# A nanobody against a Propionivibrio GNAT acetyltransferase

Our target is a GNAT acetyltransferase domain-containing protein from Propionivibrio.

Target sequence: MSSPEEIHYSVSARLDAEELGQLLAAAAGSAYTEAMLTRLIEGSTAYVTARAGDRLVGFGRLLSDGAVTAYINNMAVSPDHQDRGIGGRLLDLLVETAGEVKSIYLYTDTADAFYLRHDFRPSEKRLYVRRRDDTSSIDAPQS

Starting nanobody, numbered sequentially: QVQLQESGGGLVQAGGSLRLSCAASGNISSFGVMGWYRQAPGKEREFVAAIFKSGTTLYADSVKGRFTISRDNAKNTVYLQMNSLKPEDTAVYYCASIGTGYWGQGTQVTVSS

Co-folded model of the target and the binder:
């Protein structure tokens, strides 16, 4: 067996929209345009990347006011690098990056056990969402 | 309000050392992570090093083994010890409170051959 692969973590380091898009598609089935990814990278308060050599294998981002509210989103680990603690390391770094903010929020469809192990708890409050596709579409015919 | 002020930059010959300091107004232990970034002329700002409240440190591959980030909570200061400097380390170095939007003004480091 070759030498163990080393994973390198960085905070808000240079990140290409194309490589992020590939990771998010592979890990989460997300279909962001390159323009949306560029704005996502620029608009995040911070983000953490995990790399094996030059290859992006993990990502997660933070939106925060630095005092009251932070939101973690787009947690992703490449399928071929899962179960190696990368997701946990990304989450720990993001929580520490949030600092002493009062509350950190996220939502998940499928990763309840992971977030419970990292001291997140389900909220009793409902999440309300306004989606552009659910309210209307540009030029959509009326039925 | 947080103000960050870098110091310790200057001109140094290749192979030399410098120690950068980042003095913060306020308690830096309230920030989740403090970091150093650098920007060479005509290039994008790049990550150099970060230190978390827990003491965890992260380094860019290009500086690992040569640079050491540390913090002194009593002095409210973050340091970057830069050893074995190379001409490609020439840049303006910025201290940042990552995730809060607070940045220092930058300090010039110039490494001559």
């Amino acid at each position: 067996m070759s030498s163990p692969e080393e994973i390198h973590y960085s905070v808000s380091a240079r990140l290409d929209a194309e490589e992020l898009g590939q990771l998010l598609a592979a890990a989460a089935g997300s279909a962001y345009t390159e323009a949306m990814l560029t704005r996502l990278i620029e608009g995040s308060t911070a983000y953490v990347t995990a790399r094996a050599g030059d290859r992006l294998v993990g990502f997660g981002r933070l939106l925060s006011d630095g005092a009251v509210t932070a939101y973690i989103n787009n947690m992703a680990v490449s399928p071929d690098h899962q179960d190696r603690g990368i997701g946990g390391r990304l989450l720990d770094l993001l929580v520490e990056t949030a600092g002493e903010v009062k509350s950190i929020y996220l939502y998940t469809d499928t990763a309840d056990a992971f977030y419970l192990r990292h001291d997140f708890r389900p909220s009793e409050k409902r999440l309300y969402v306004r989606r552009r596709d659910d309210t209307s579409s540009i030029d959509a015919p009326q039925s | 309000q947080v103000q960050l002020q870098e110091s310790g930059g200057g001109l140094v010959q290749a192979g030399g050392s410098l120690r950068l300091s980042c003095a913060a107004s306020g308690n830096i232990s309230s920030f989740g992570v403090m970091g150093w970034y650098r920007q060479a002329p005509g290039k994008e700002r790049e990550f150099v090093a970060a230190i978390f409240k827990s003491g965890t440190t992260l380094y860019a591959d290009s500086v690992k083994g040569r640079f050491t980030i540390s913090r002194d909570n009593a002095k409210n200061t973050v340091y970057l010890q830069m050893n074995s400097l190379k001409p490609e380390d020439t840049a303006v170095y910025y201290c940042a409170s990552i995730g809060t939007g607070y940045w220092g003004q930058g300090t010039q480091v110039t490494v001559s051959s």

Every complex here is a computer model, so each binding outcome is a prediction rather than a measurement.

## G32E, F52N and S54F

We begin with G32E in CDR1 and F52N and S54F in CDR2, which together are predicted to weaken binding greatly. The model cannot place this variant reliably. In the parent sequence, F52 lies against target V11, L93 and E96, and S54 hydrogen-bonds to target E96. Losing that aromatic ring and hydroxyl may be costly, as may bringing a glutamate near the acidic E96.

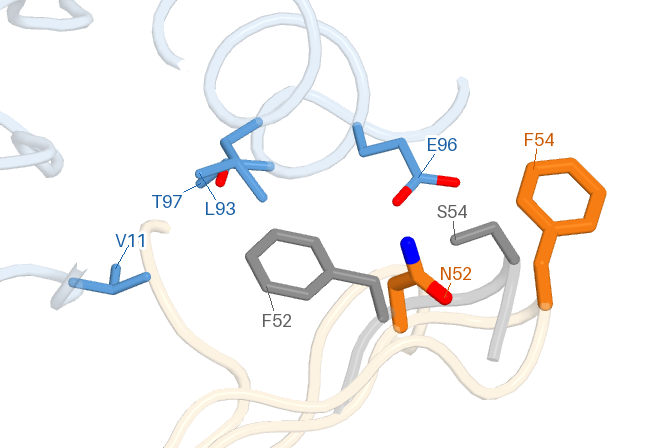
F52N and S54F overlaid on the parent pose near target V11, L93, E96 and T97, with old side chains gray, new ones orange and target residues blue. Only one of the repeated predictions is pictured each time, with dashes for its possible hydrogen bonds; the text goes by what most predictions agree on, which may be fewer bonds.

## G32K, S54Y and I98F

With G32K, S54Y and the CDR3 substitution I98F, the nanobody is far less likely to bind, by the model. Again the pose is uncertain. All three side chains grow, so crowding is plausible where the binder's G32 skims the target, S54 bonds to E96 and I98 meets V11.

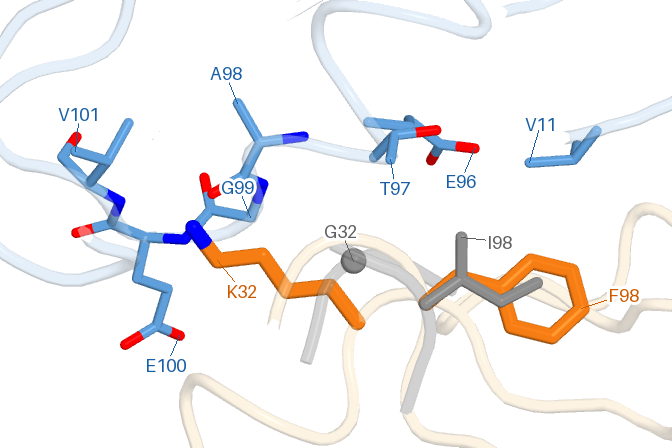
I98F and G32K overlaid on the parent pose near target V11, T97 and E100.

## V33T and S54P

V33T in CDR1, paired with S54P, is predicted to be very damaging, and no dependable pose emerges. Threonine adds polarity where valine rests against target T97. Proline has neither a hydroxyl nor a backbone NH, so it cannot donate a hydrogen bond to target E96.

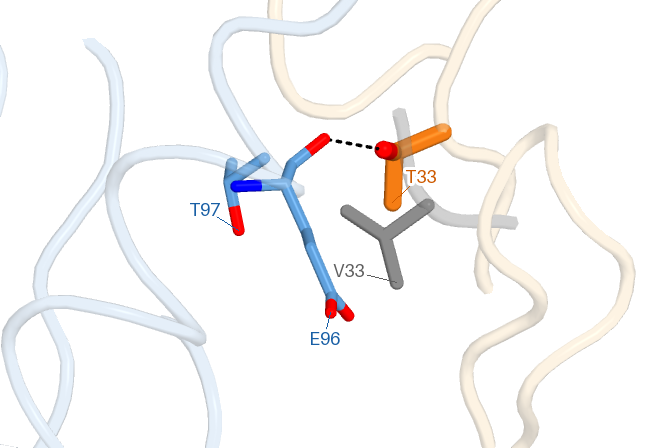
V33T beside target E96 and T97.

## S30R, F52L and I98G

Predicted affinity decreases sharply with S30R, F52L and I98G. The binding geometry is unresolved, so we reason from the parent. Its F52 and I98 both cover target V11, and shrinking them probably removes hydrophobic contact. Any attraction between the new CDR1 arginine and target E100 appears insufficient.

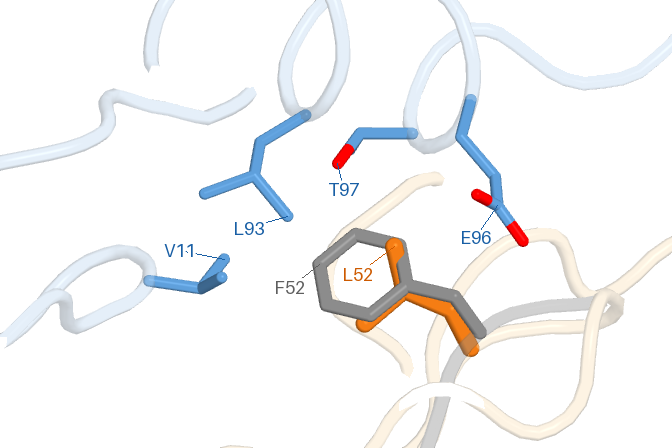
F52L near target V11, L93, E96 and T97.

## I98Y, T100P and G101K

Now three CDR3 substitutions, I98Y, T100P and G101K, are predicted to strengthen binding greatly. Tyrosine keeps the contact with target V11 and reaches A46 and T97 too. Binder positions 100 and 101 previously had no consistent partner; now proline brushes target G66 and lysine hydrogen-bonds to the backbone of target T45. The broader footprint probably helps, though no single substitution can take the credit. This becomes our parent sequence.

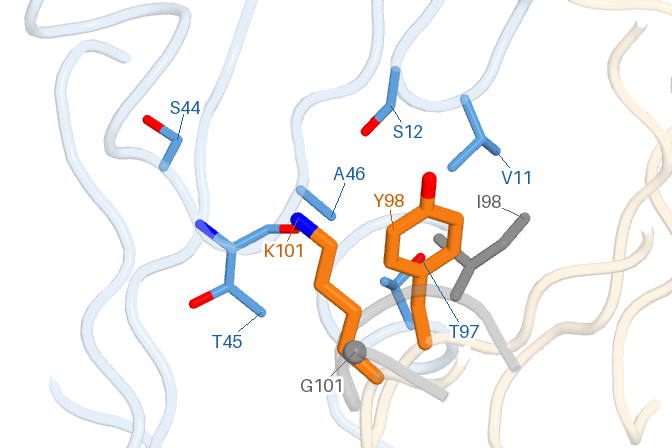
I98Y and G101K near target V11, T45, A46 and T97.

## G32R, F52Y and G99M

Combining G32R, F52Y and G99M is predicted to be highly damaging. Yet look at the contacts: arginine forms a salt bridge with target E100, tyrosine trades target V11 for a hydrogen bond to T97, and methionine spreads across target T45, L62, S64, T97 and A98. The binder's G99 does give up a backbone hydrogen bond to target T97, but the contacts alone do not explain so large a drop.

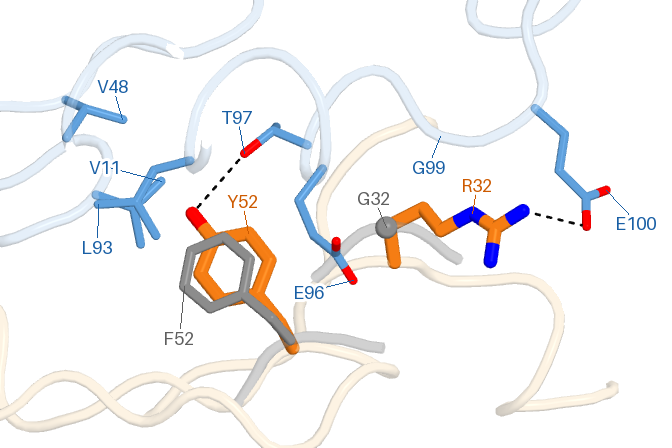
F52Y and G32R near target L93, E96, T97 and E100.

## A50V, Y98I and G99A

Predicted affinity increases with A50V in CDR2 plus Y98I and G99A in CDR3. Alanine 50 only grazed target V11, whereas valine sits firmly against it, plausibly improving the hydrophobic fit. The restored isoleucine touches target A46 and T97 but leaves V11. Alanine 99 exchanges the backbone bond to target T97 for light contacts around S64, and the binder's K101 gains a hydrogen bond to the target S44 backbone. We carry all three substitutions forward.

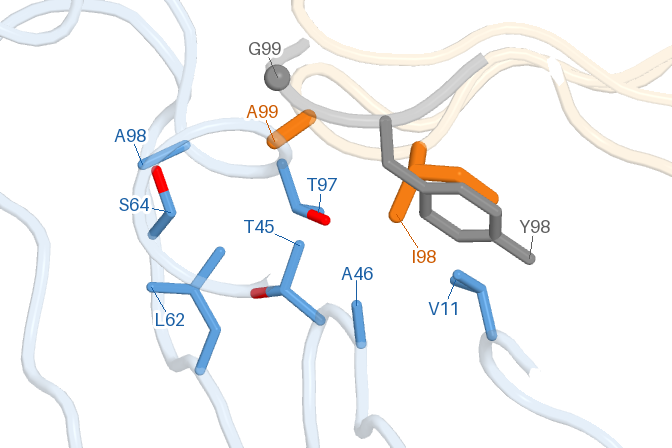
Y98I and G99A near target T45, A46, S64 and T97.

## S54Y, I98V and K101R

The variant with S54Y, I98V and K101R is less likely to bind, by the model. Valine keeps isoleucine's contacts and adds target V11, but tyrosine loses the hydrogen bond to target E96. Arginine preserves lysine's charge, yet gives up the bonds to the target S44 and T45 backbone and only skims S12. Those polar losses are the likely cost, and the parent stays.

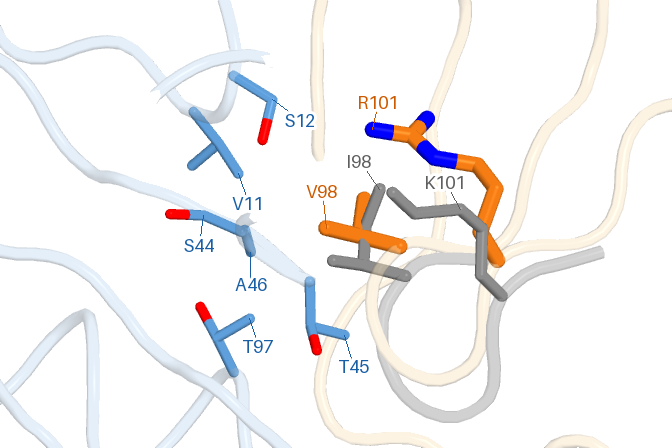
I98V and K101R near target V11, S12, S44 and T45.

## S30T, F52Y and P100N

S30T, F52Y and P100N are predicted to be tolerated, leaving binding about unchanged. Threonine loses touch with target E100, while asparagine brushes target G66 just as proline does. Tyrosine again swaps target V11 for a hydrogen bond to T97, suggesting that it was not, by itself, behind the earlier large drop. We keep the parent.

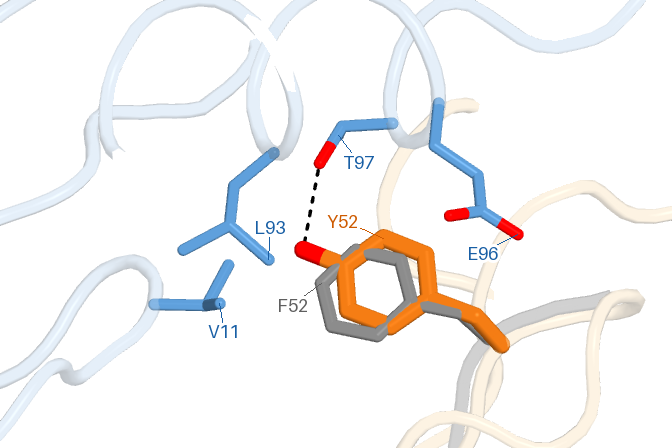
F52Y near target V11, L93, E96 and T97.

## S30T, K53M and L58F

S30T, this time with K53M and L58F in CDR2, is predicted to weaken binding severely, and the model settles on no clear pose. Since S30T appeared in a tolerated variant, suspicion falls on its companions. Methionine cannot keep lysine's salt bridge to target E100, and phenylalanine may be too large for leucine's place against target Y9 and L93.

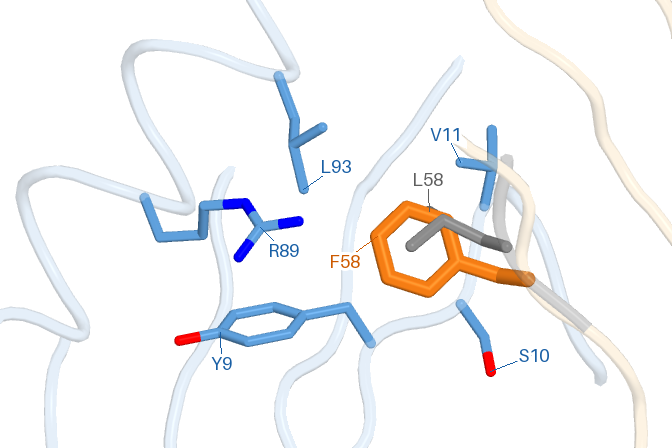
L58F near target Y9, R89 and L93.

## F52V and L58S

With F52V and L58S, predicted affinity decreases steeply and the placement is unreliable. In the parent, both binder residues lean on target L93, with F52 also covering V11 and L58 covering Y9. Smaller side chains, one of them polar, probably leave this hydrophobic patch poorly filled.

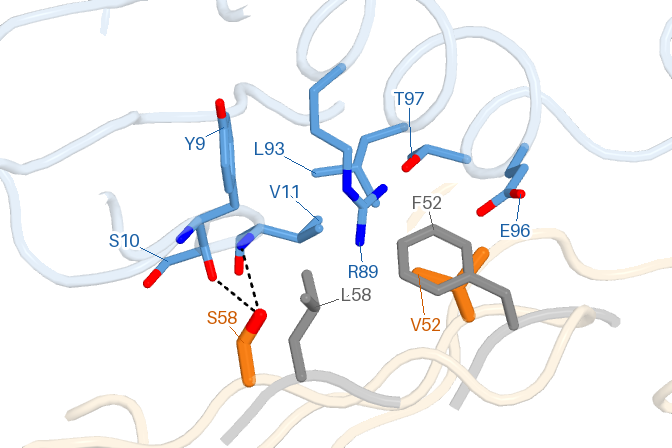
F52V and L58S near target Y9, V11 and L93.

## V50N and P100K

The pair V50N and P100K is predicted to weaken binding. Asparagine stays against target V11 and even hydrogen-bonds to its backbone, while lysine retains proline's faint contact with target G66. So the contacts offer no obvious explanation. Burying a polar amide or loosening CDR3 might be responsible.

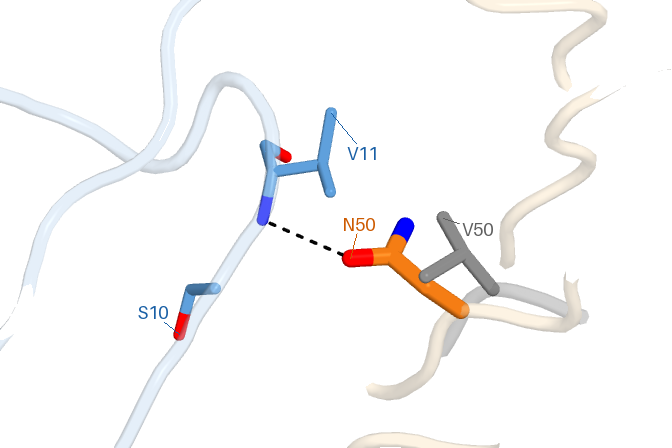
V50N beside target S10 and V11.

## S30N, S54D and T56S

Together, S30N, S54D and T56S make the nanobody much less likely to bind, by the model. Asparagine maintains contact with target E100, and serine 56 loses only slight contacts with target R89 and E96. Aspartate, however, replaces the hydrogen bond to target E96 with a nearby negative charge, making repulsion the likeliest cause.

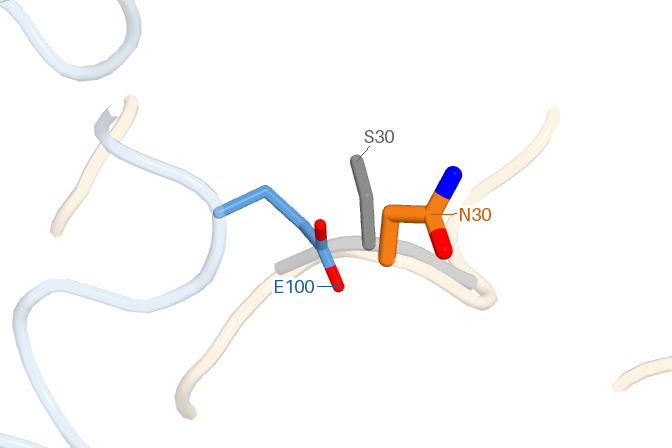
S30N beside target E100.

## G32Y, I98F and P100T

G32Y, I98F and P100T are predicted to be damaging. Phenylalanine leaves target T97 for V11 and S12 while keeping A46, and threonine meets target D65. Tyrosine hydrogen-bonds to target E100, but the binder's K53 loses its salt bridge to that same glutamate. That exchange may be unfavorable, despite new hydrogen bonds elsewhere.

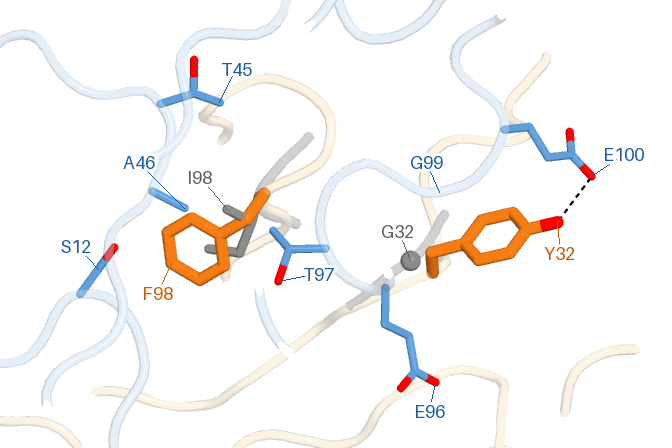
I98F and G32Y near target S12, A46, T97 and E100.

## V33P and A99N

V33P with A99N is predicted to be advantageous. Proline preserves valine's contact with target T97. Where alanine made only glancing contacts, asparagine rests against target T45 and hydrogen-bonds to S64 and the backbones of G66 and A98. The binder's P100 also settles against target G66, although I98 loses target A46. The amide's hydrogen bonds plausibly drive the gain, but neither substitution is tested alone. Both are kept.

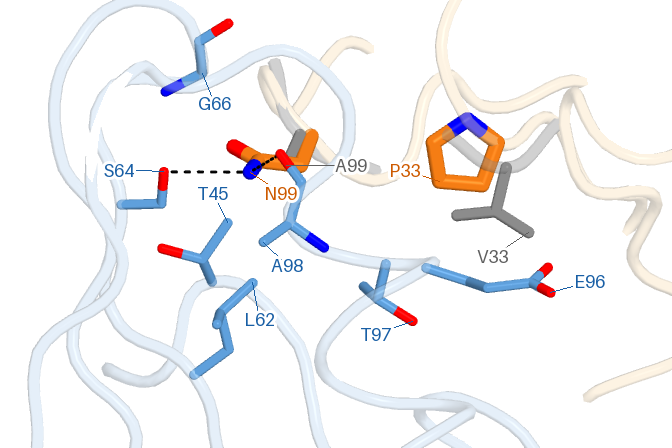
A99N and V33P near target T45, S64, G66, T97 and A98.

## What this target wants from a binder

That variant is our best overall, with V33P, A50V, G99N, T100P and G101K relative to the start. Its modeled interface is confident, and it is predicted to bind far more strongly than the starting nanobody.

Final sequence: QVQLQESGGGLVQAGGSLRLSCAASGNISSFGPMGWYRQAPGKEREFVAVIFKSGTTLYADSVKGRFTISRDNAKNTVYLQMNSLKPEDTAVYYCASINPKYWGQGTQVTVSS

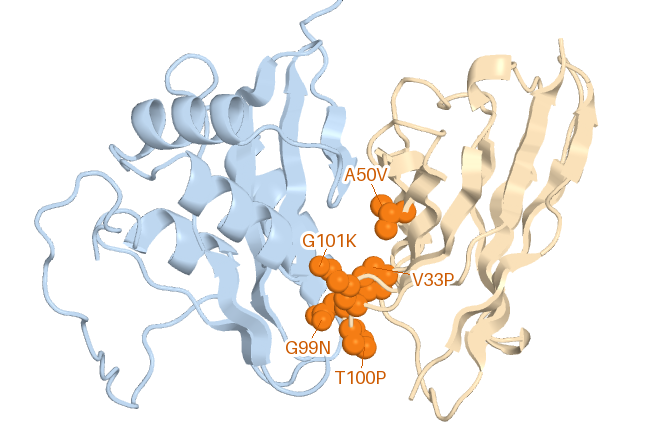
The final complex, with the target pale blue, the binder pale orange and the substituted side chains as orange spheres.

So what do the predictions favor? First, hydrophobic cover for target Y9, V11 and L93, supplied by the binder's framework F47, V50, an aromatic ring at 52 and L58, with proline or valine at 33 against target T97. Second, partners for the target's glutamates: a small hydrogen-bond donor, S54, for E96, and a positive K53 for E100. Third, hydrogen bonds from CDR3 N99 to target S64, G66 and A98, and from K101 to the target S44 backbone, with P100 between them. Framework Y37 and D61 add bonds to target V11 and H8.

The predictions disfavor variants that replace the binder's G32 or S54, shrink F52 or alter L58, although these changes always come with others. Above all, they argue against negative charge beside target E96, and against assuming that an added contact means a better design.